Designing an antibody against a RelE/ParE family toxin

The surface this antibody covers combines a helical face with nearby loops and a stretch of strand, mixing charged side chains with hydrophobic ones. It belongs to a bacterial RelE/ParE family toxin from a type II toxin-antitoxin system.

Target sequence: MKKKAIYYEDRRNRRPVEKFINGFELKIKAKVLARIEFLEGRWQELRRPYVDALQEGLYELRVIFSGNQIRVIYAYMFSDYIVLLHGIIKKTREVPQEDMLKAKNRMNDFQMRFREGRIKLPKIE

Starting antibody Fv: VH: EVQLVESGGGLVQPGGSLRLSCAASGYTFTDYLMNWVRQAPGKGLEWVGWINTDNGDTTYAADFKRRFTFSLDTSKSTAYLQMNSLRAEDTAVYYCAKNGGTSRYLGGAFDVWGQGTLVTVSS VL: DIQLTQSPSSLSASVGDRVTITCSASQDVDVDFNWYQQKPGKAPKVLIYFASFLQSGVPSRFSGSGSGTDFTLTISSLQPEDFATYYCQQYYSFRWTFGQGTKVEIK

Predicted structure:
Amino acid sequence: MKKKAIYYEDRRNRRPVEKFINGFELKIKAKVLARIEFLEGRWQELRRPYVDALQEGLYELRVIFSGNQIRVIYAYMFSDYIVLLHGIIKKTREVPQEDMLKAKNRMNDFQMRFREGRIKLPKIE
Amino acid sequence: EVQLVESGGGLVQPGGSLRLSCAASGYTFTDYLMNWVRQAPGKGLEWVGWINTDNGDTTYAADFKRRFTFSLDTSKSTAYLQMNSLRAEDTAVYYCAKNGGTSRYLGGAFDVWGQGTLVTVSS
Amino acid sequence: DIQLTQSPSSLSASVGDRVTITCSASQDVDVDFNWYQQKPGKAPKVLIYFASFLQSGVPSRFSGSGSGTDFTLTISSLQPEDFATYYCQQYYSFRWTFGQGTKVEIK
């Protein structure tokens, strides 16, 4: 049972997670994209250290490079989708509260706009 | 079917040079990194380096950086390993291996290997 | 470069035995880690990728575990076709390395 990863888009059609990932050099960007693709195919099997549950329906995808702790916060939404909400390079053991709030607000915004019929979801085949 | 075939191995004297070829078929050559791996008789695997078949970027293991050079002929879906200043310890079977998976840059595992070509360096 | 040290270097086992091979990395490699099997005269083949995921077509008696610096390959019930040499590999850095190998022999 595969899910499709999609980027959260704000009301100006900006994609914060896409911008975050594109800010990495090409080799590191490729690692992060491969882990997202792996998440799409294996979401039911993945646990620590690949992913971890946060709170209130939020999850983190975990990638390490050169000692940096990359996190992509995501949620399962719209039945068959994984929505990528927020990216950080984590400096502490826990995701900071301000980053948690940002991810939660984006999740609620995207859910609301979907209910209003304003989000077109790509087909899953 | 995806296939890699190495060629160009043989007997060479110390200090000599040799060029190996790796002919690829059955997949889009420029979508995946190409690796060279060697194995001395009775010994383990040793990564020599990789070449990005799309843009020609290379990375070599430290011991090979000055003596070995990778190149490509994308029109023939072929990677080359130029070996110079060969030493007895370079005697090995040389494999090419493609990265697998779905990431065109870093696929993780080497999913298809050639059968190898033997290079013997002796006086 | 990141050093990978396998243990043991060789072992003897009987068909049906549970076999465990370990690999230690000189620094944290996350889950960017593979296991290969090689039989004499043949090219290696991948068994495990991303530390714990079986490659397609690999029997379920093989399993991988670990993250960071310590990794384990387990064969739950050794079969005659499993007598081979096993290598670990990291791809965390862009200068990839292999462990020295572990030869599994019939007792």

Binder residues are marked HC (heavy chain) or LC (light chain), and unmarked residues belong to the target. Numbering runs sequentially along each chain, without an antibody numbering scheme. All structures and binding effects here come from computational prediction, not laboratory measurement. Each candidate is built on and compared with the working design, the best so far.

1. Q: LC A51, in CDR-L2, only grazes Y50. Is LC A51Y favourable or unfavourable for binding? A: Strongly unfavourable, the prediction says. No reliable pose emerges, so we can only infer that tyrosine is too large for this spot.

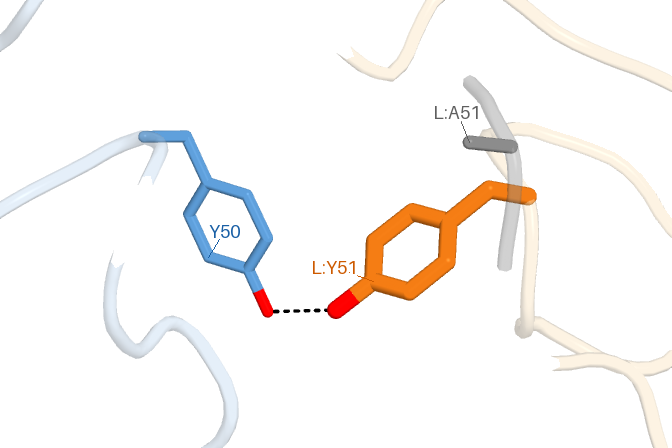
LC A51Y beside Y50, with the old side chain gray, the new one orange and target residues blue. Dashes in these pictures mark polar contacts in a single prediction; some don't hold up in repeat predictions, and the text doesn't count them.

2. Q: LC V31, in CDR-L1, rests against Y50. Is LC V31M affinity-enhancing, affinity-reducing or neutral? A: Sharply affinity-reducing in the model. The pose is uncertain, but a long, flexible methionine may fit poorly where compact valine sits.

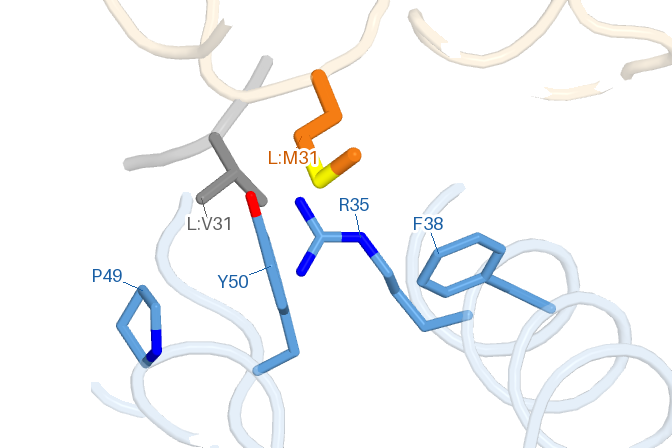
LC V31M with target R35, F38, P49 and Y50.

3. Q: LC D30, in CDR-L1, forms a salt bridge with R35, touches I64 and hydrogen-bonds to its backbone. Is LC D30Y good or bad news for binding? A: Bad news, as computed. Tyrosine cannot be placed confidently, though losing the charge that pairs with R35 is a plausible cause.

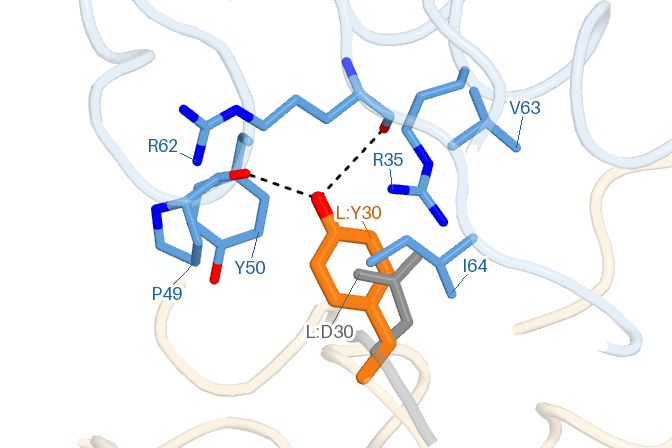
LC D30Y with target R35, P49, Y50, R62 and I64.

4. Q: LC Y92, in CDR-L3, lies against F65 and hydrogen-bonds to the S66 backbone. Does LC Y92N weaken or strengthen binding? A: It greatly strengthens predicted binding and enters the working design. Asparagine bonds to the I64 backbone instead, LC D28 now touches I64, and the LC Y91 backbone bonds to K31. A smaller polar residue may let both loops settle closer.

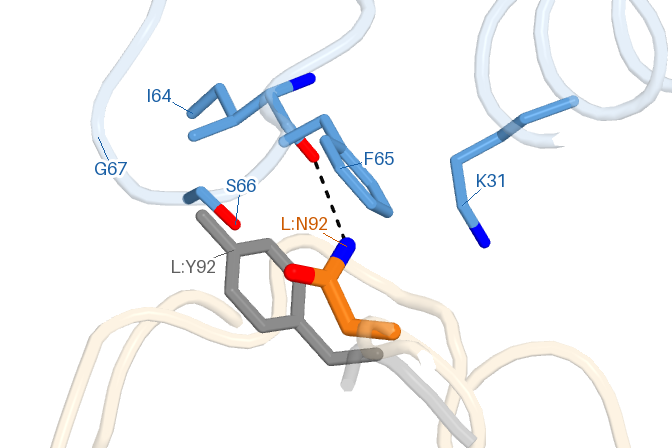
LC Y92N with target K31, I64, F65 and S66.

5. Q: LC D30 still engages R35 and I64. Is LC D30F favourable or unfavourable? A: It is predicted to be very unfavourable. There is no trustworthy pose to inspect, but a phenyl ring can supply neither the salt bridge nor the hydrogen bond, which probably matters.

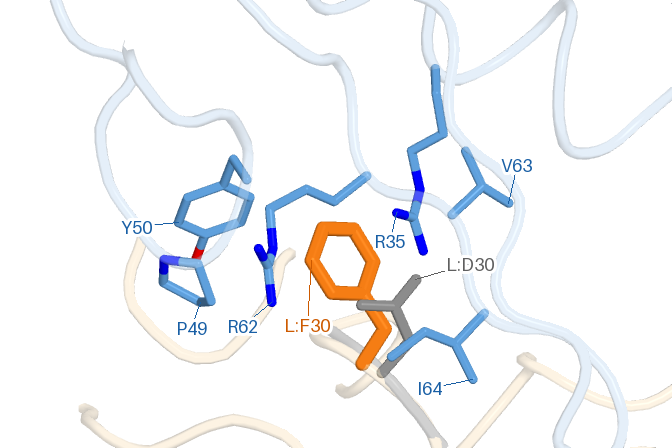
LC D30F, laid onto the earlier design's pose, with target R35, Y50, R62 and I64.

6. Q: The framework residue LC Y49 contacts F38 and hydrogen-bonds to R42. How would you categorise LC Y49D? A: As affinity-reducing, by prediction. Aspartate finds no stable partner, while K31 trades its bond to LC Y91 for a salt bridge with LC D30. An acid might suit R42, but this one seems too short to reach.

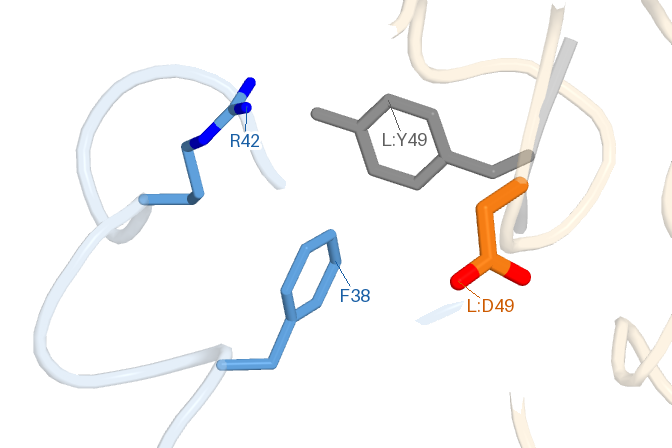
LC Y49D with target F38 and R42.

7. Q: LC N92 hydrogen-bonds to the I64 backbone. May I ask whether LC N92F is good or bad news? A: Very bad news for modelled binding. Phenylalanine touches I64 and F65 but loses the hydrogen bond, and contacts made by HC Y105 and HC L106 change. With both aromatic residues trailing asparagine, this site appears to prefer a small polar group.

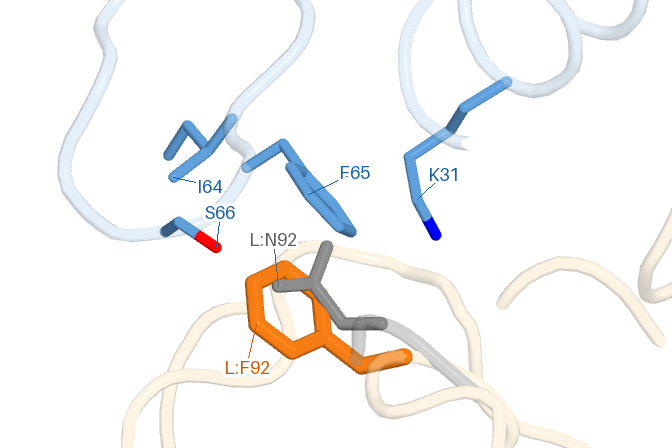
LC N92F with target K31, I64, F65 and S66.

8. Q: LC A51 makes only glancing contact with Y50. Does LC A51P weaken or strengthen binding? A: It weakens computed binding considerably. Proline grazes Y50 too, but HC Y105 loses L33 and A34, and HC L106 loses K27. The local contact explains little; perhaps this turn tolerates neither a constrained backbone nor extra bulk.

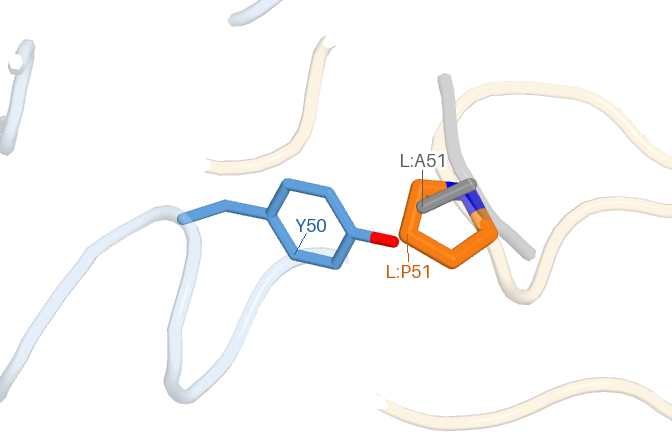
LC A51P with target Y50.

9. Q: LC S52, in CDR-L2, hydrogen-bonds to Y50. Would you call LC S52M favourable or unfavourable? A: Unfavourable in the prediction. Methionine lies against P49 and Y50, with a backbone hydrogen bond to Y50. The added packing apparently fails to repay the loss of serine's hydroxyl.

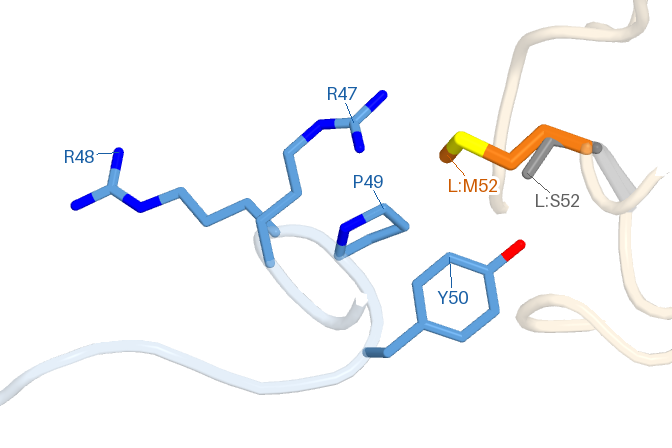
LC S52M with target R47, R48, P49 and Y50.

10. Q: LC D32, in CDR-L1, leans on K31 and forms salt bridges with K31 and R35. Does LC D32E enhance, reduce or preserve affinity? A: It enhances predicted affinity and joins LC Y92N in the working design. Glutamate keeps the K31 contacts and gives up R35, while the LC N92 backbone gains a bond to K31. The longer acid may hold that lysine in a better position.

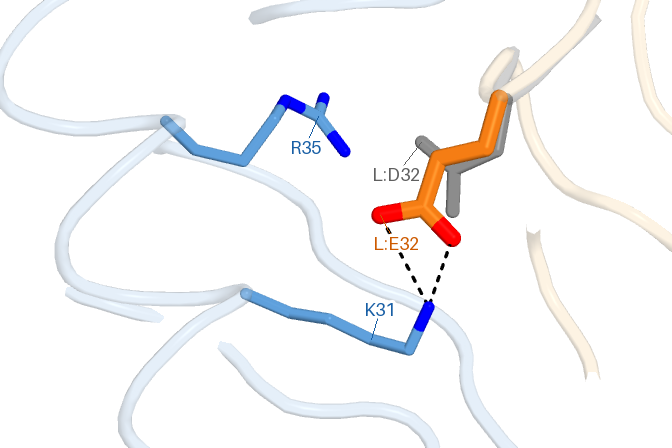
LC D32E with target K31 and R35.

11. Q: LC F94, in CDR-L3, sits against K27 and F65. What sort of news is LC F94N for binding? A: Very bad news, according to the model. Asparagine touches and hydrogen-bonds to K27 but leaves F65, and HC L106 loses A30. The ring's hydrophobic contact is probably worth more than the new polar bond.

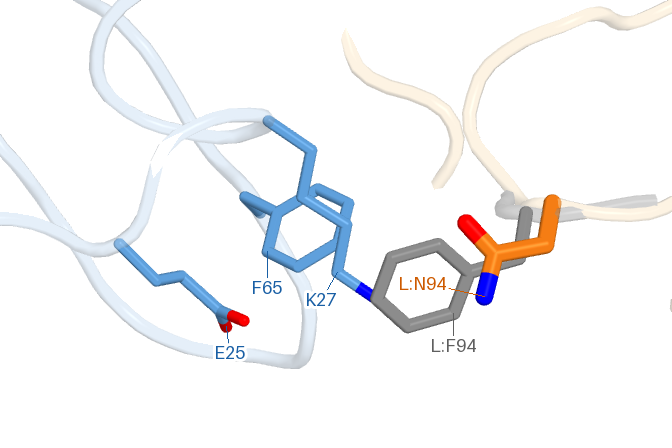
LC F94N with target E25, K27 and F65.

12. Q: LC D30 holds R35 and I64, now with LC E32 nearby. Does LC D30Y weaken or strengthen binding in this setting? A: It is expected to weaken it greatly. Tyrosine contacts R35, P49, R62 and I64 and bonds to the backbones of P49 and Y50, while LC E32 stops packing against K31. Broader contact seems no substitute for the salt bridge.

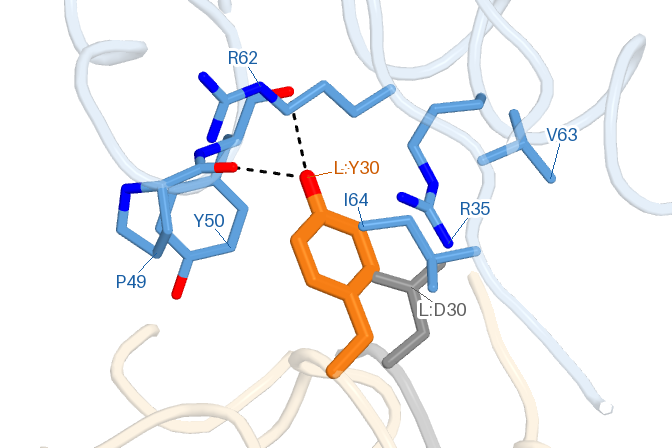
LC D30Y with target R35, P49, Y50, R62 and I64.

13. Q: LC F53, in CDR-L2, nestles among F38, E45, L46 and Y50. Is LC F53Y favourable or unfavourable? A: Unfavourable, as modelled. Tyrosine keeps those neighbours and adds R42, so the contacts do not explain the result. Its hydroxyl may be costly to accommodate in a largely hydrophobic patch.

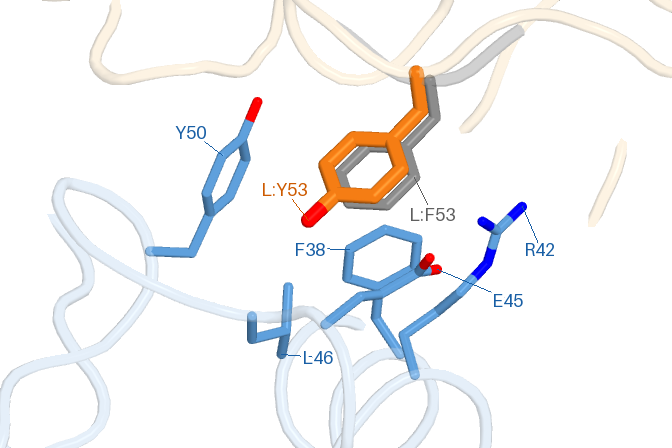
LC F53Y with target F38, R42, E45, L46 and Y50.

14. Q: HC Y105, in CDR-H3, covers L33, A34 and E37 and hydrogen-bonds to E37. How would you classify HC Y105H? A: As affinity-reducing in the computation. Histidine merely brushes A30, although LC F94 gains contact with K31. The smaller ring probably cannot span the same stretch of helix.

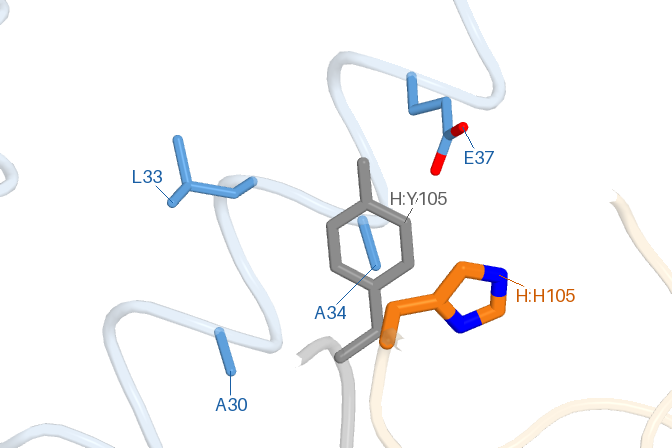
HC Y105H with target A30, L33, A34 and E37.

15. Q: LC F53 contacts F38, E45, L46 and Y50. Is LC F53H good news or bad? A: Very bad news for predicted binding. Histidine keeps F38 and Y50 and bonds to Y50, but loses E45 and L46, and the LC S52 backbone bond to Y50 disappears. As with tyrosine, a more polar ring seems to suit this patch less well.

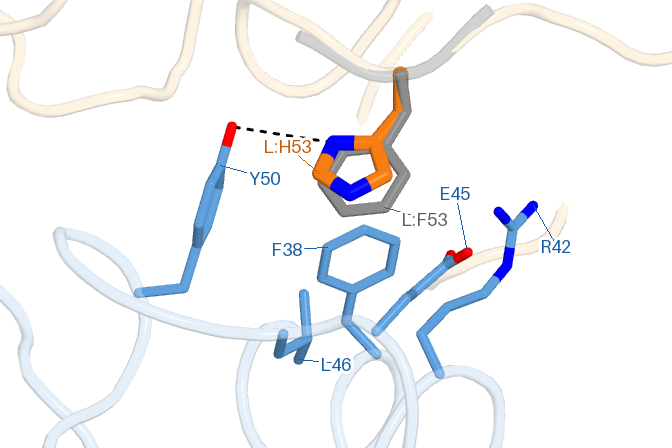
LC F53H with target F38, R42, E45, L46 and Y50.

16. Q: LC D30 pairs with R35 and bonds to the I64 backbone. Does LC D30W weaken or strengthen binding? A: It severely weakens modelled binding. The pose shifts, with tryptophan against R35, F38 and Y50. LC E32 picks up a salt bridge to R35, but HC Y105, LC S52 and LC F53 all lose some contact. The bulky ring likely pushes the interface out of register.

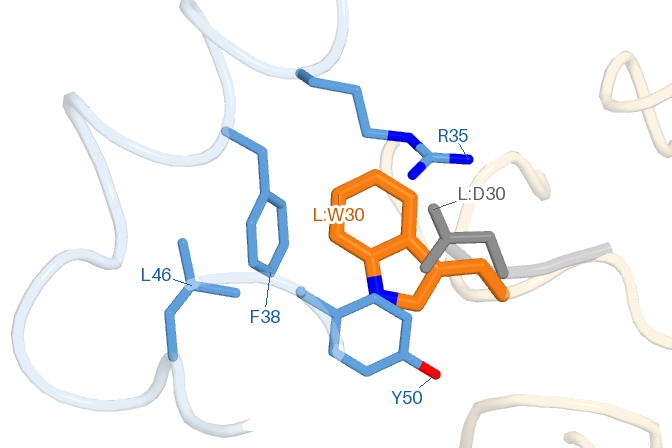
LC D30W, with the old binder laid onto the new pose, and target R35, F38, L46 and Y50.

17. Q: LC D30 links R35 to the I64 backbone. Is LC D30N, an amide of similar size, favourable or unfavourable? A: Strongly unfavourable, by prediction. Asparagine hydrogen-bonds to R35 and touches I64, but the salt bridge and backbone bond are gone, as are LC E32's packing against K31 and the LC S52 backbone bond to Y50. Since size hardly changes, the carboxylate itself appears to be what counts.

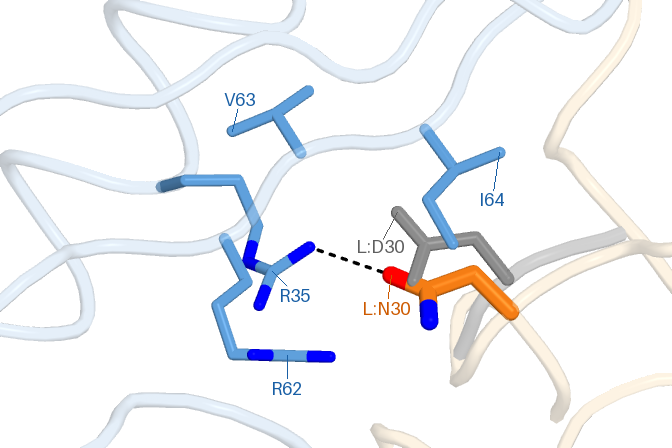
LC D30N with target R35, R62, V63 and I64.

The best design overall carries LC D32E/Y92N. It has a confidently modelled interface and is predicted to bind far better than the starting antibody.

Final design: VH: EVQLVESGGGLVQPGGSLRLSCAASGYTFTDYLMNWVRQAPGKGLEWVGWINTDNGDTTYAADFKRRFTFSLDTSKSTAYLQMNSLRAEDTAVYYCAKNGGTSRYLGGAFDVWGQGTLVTVSS VL: DIQLTQSPSSLSASVGDRVTITCSASQDVDVEFNWYQQKPGKAPKVLIYFASFLQSGVPSRFSGSGSGTDFTLTISSLQPEDFATYYCQQYNSFRWTFGQGTKVEIK

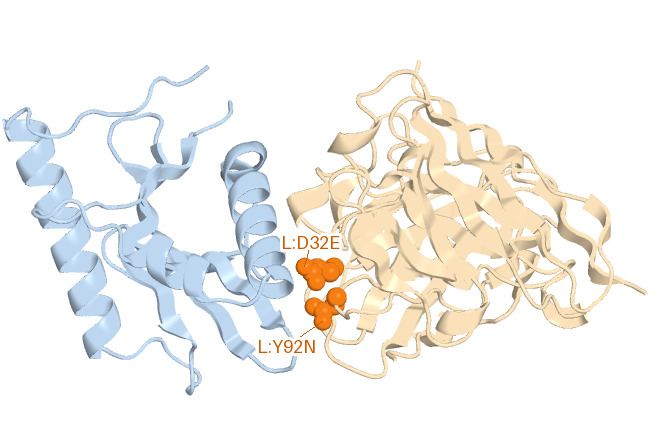
The final complex, with the target pale blue, the binder pale orange and the LC D32E/Y92N side chains as orange spheres.

For this target, the predictions favour an interface carried mainly by the light chain, with acids facing the basic residues of the helix: aspartate at LC 30 for R35 and glutamate at LC 32 for K31. Beside them, a small polar asparagine at LC 92 suits the I64 backbone.

They also favour aromatic cover, with LC Y49 and LC F53 around F38, LC F94 against K27 and F65, and HC Y105 along the helix at E37. LC F50 and HC L106 add packing, though neither is varied here. Near Y50, the compact LC V31, LC A51 and LC S52 are preferred.

The changes to avoid, as modelled, are removing the charge at LC 30, placing an aromatic ring at LC 92, adding bulk or proline beside Y50, making LC 53 more polar, and trading the rings at LC 49, LC 94 or HC 105 for smaller polar side chains.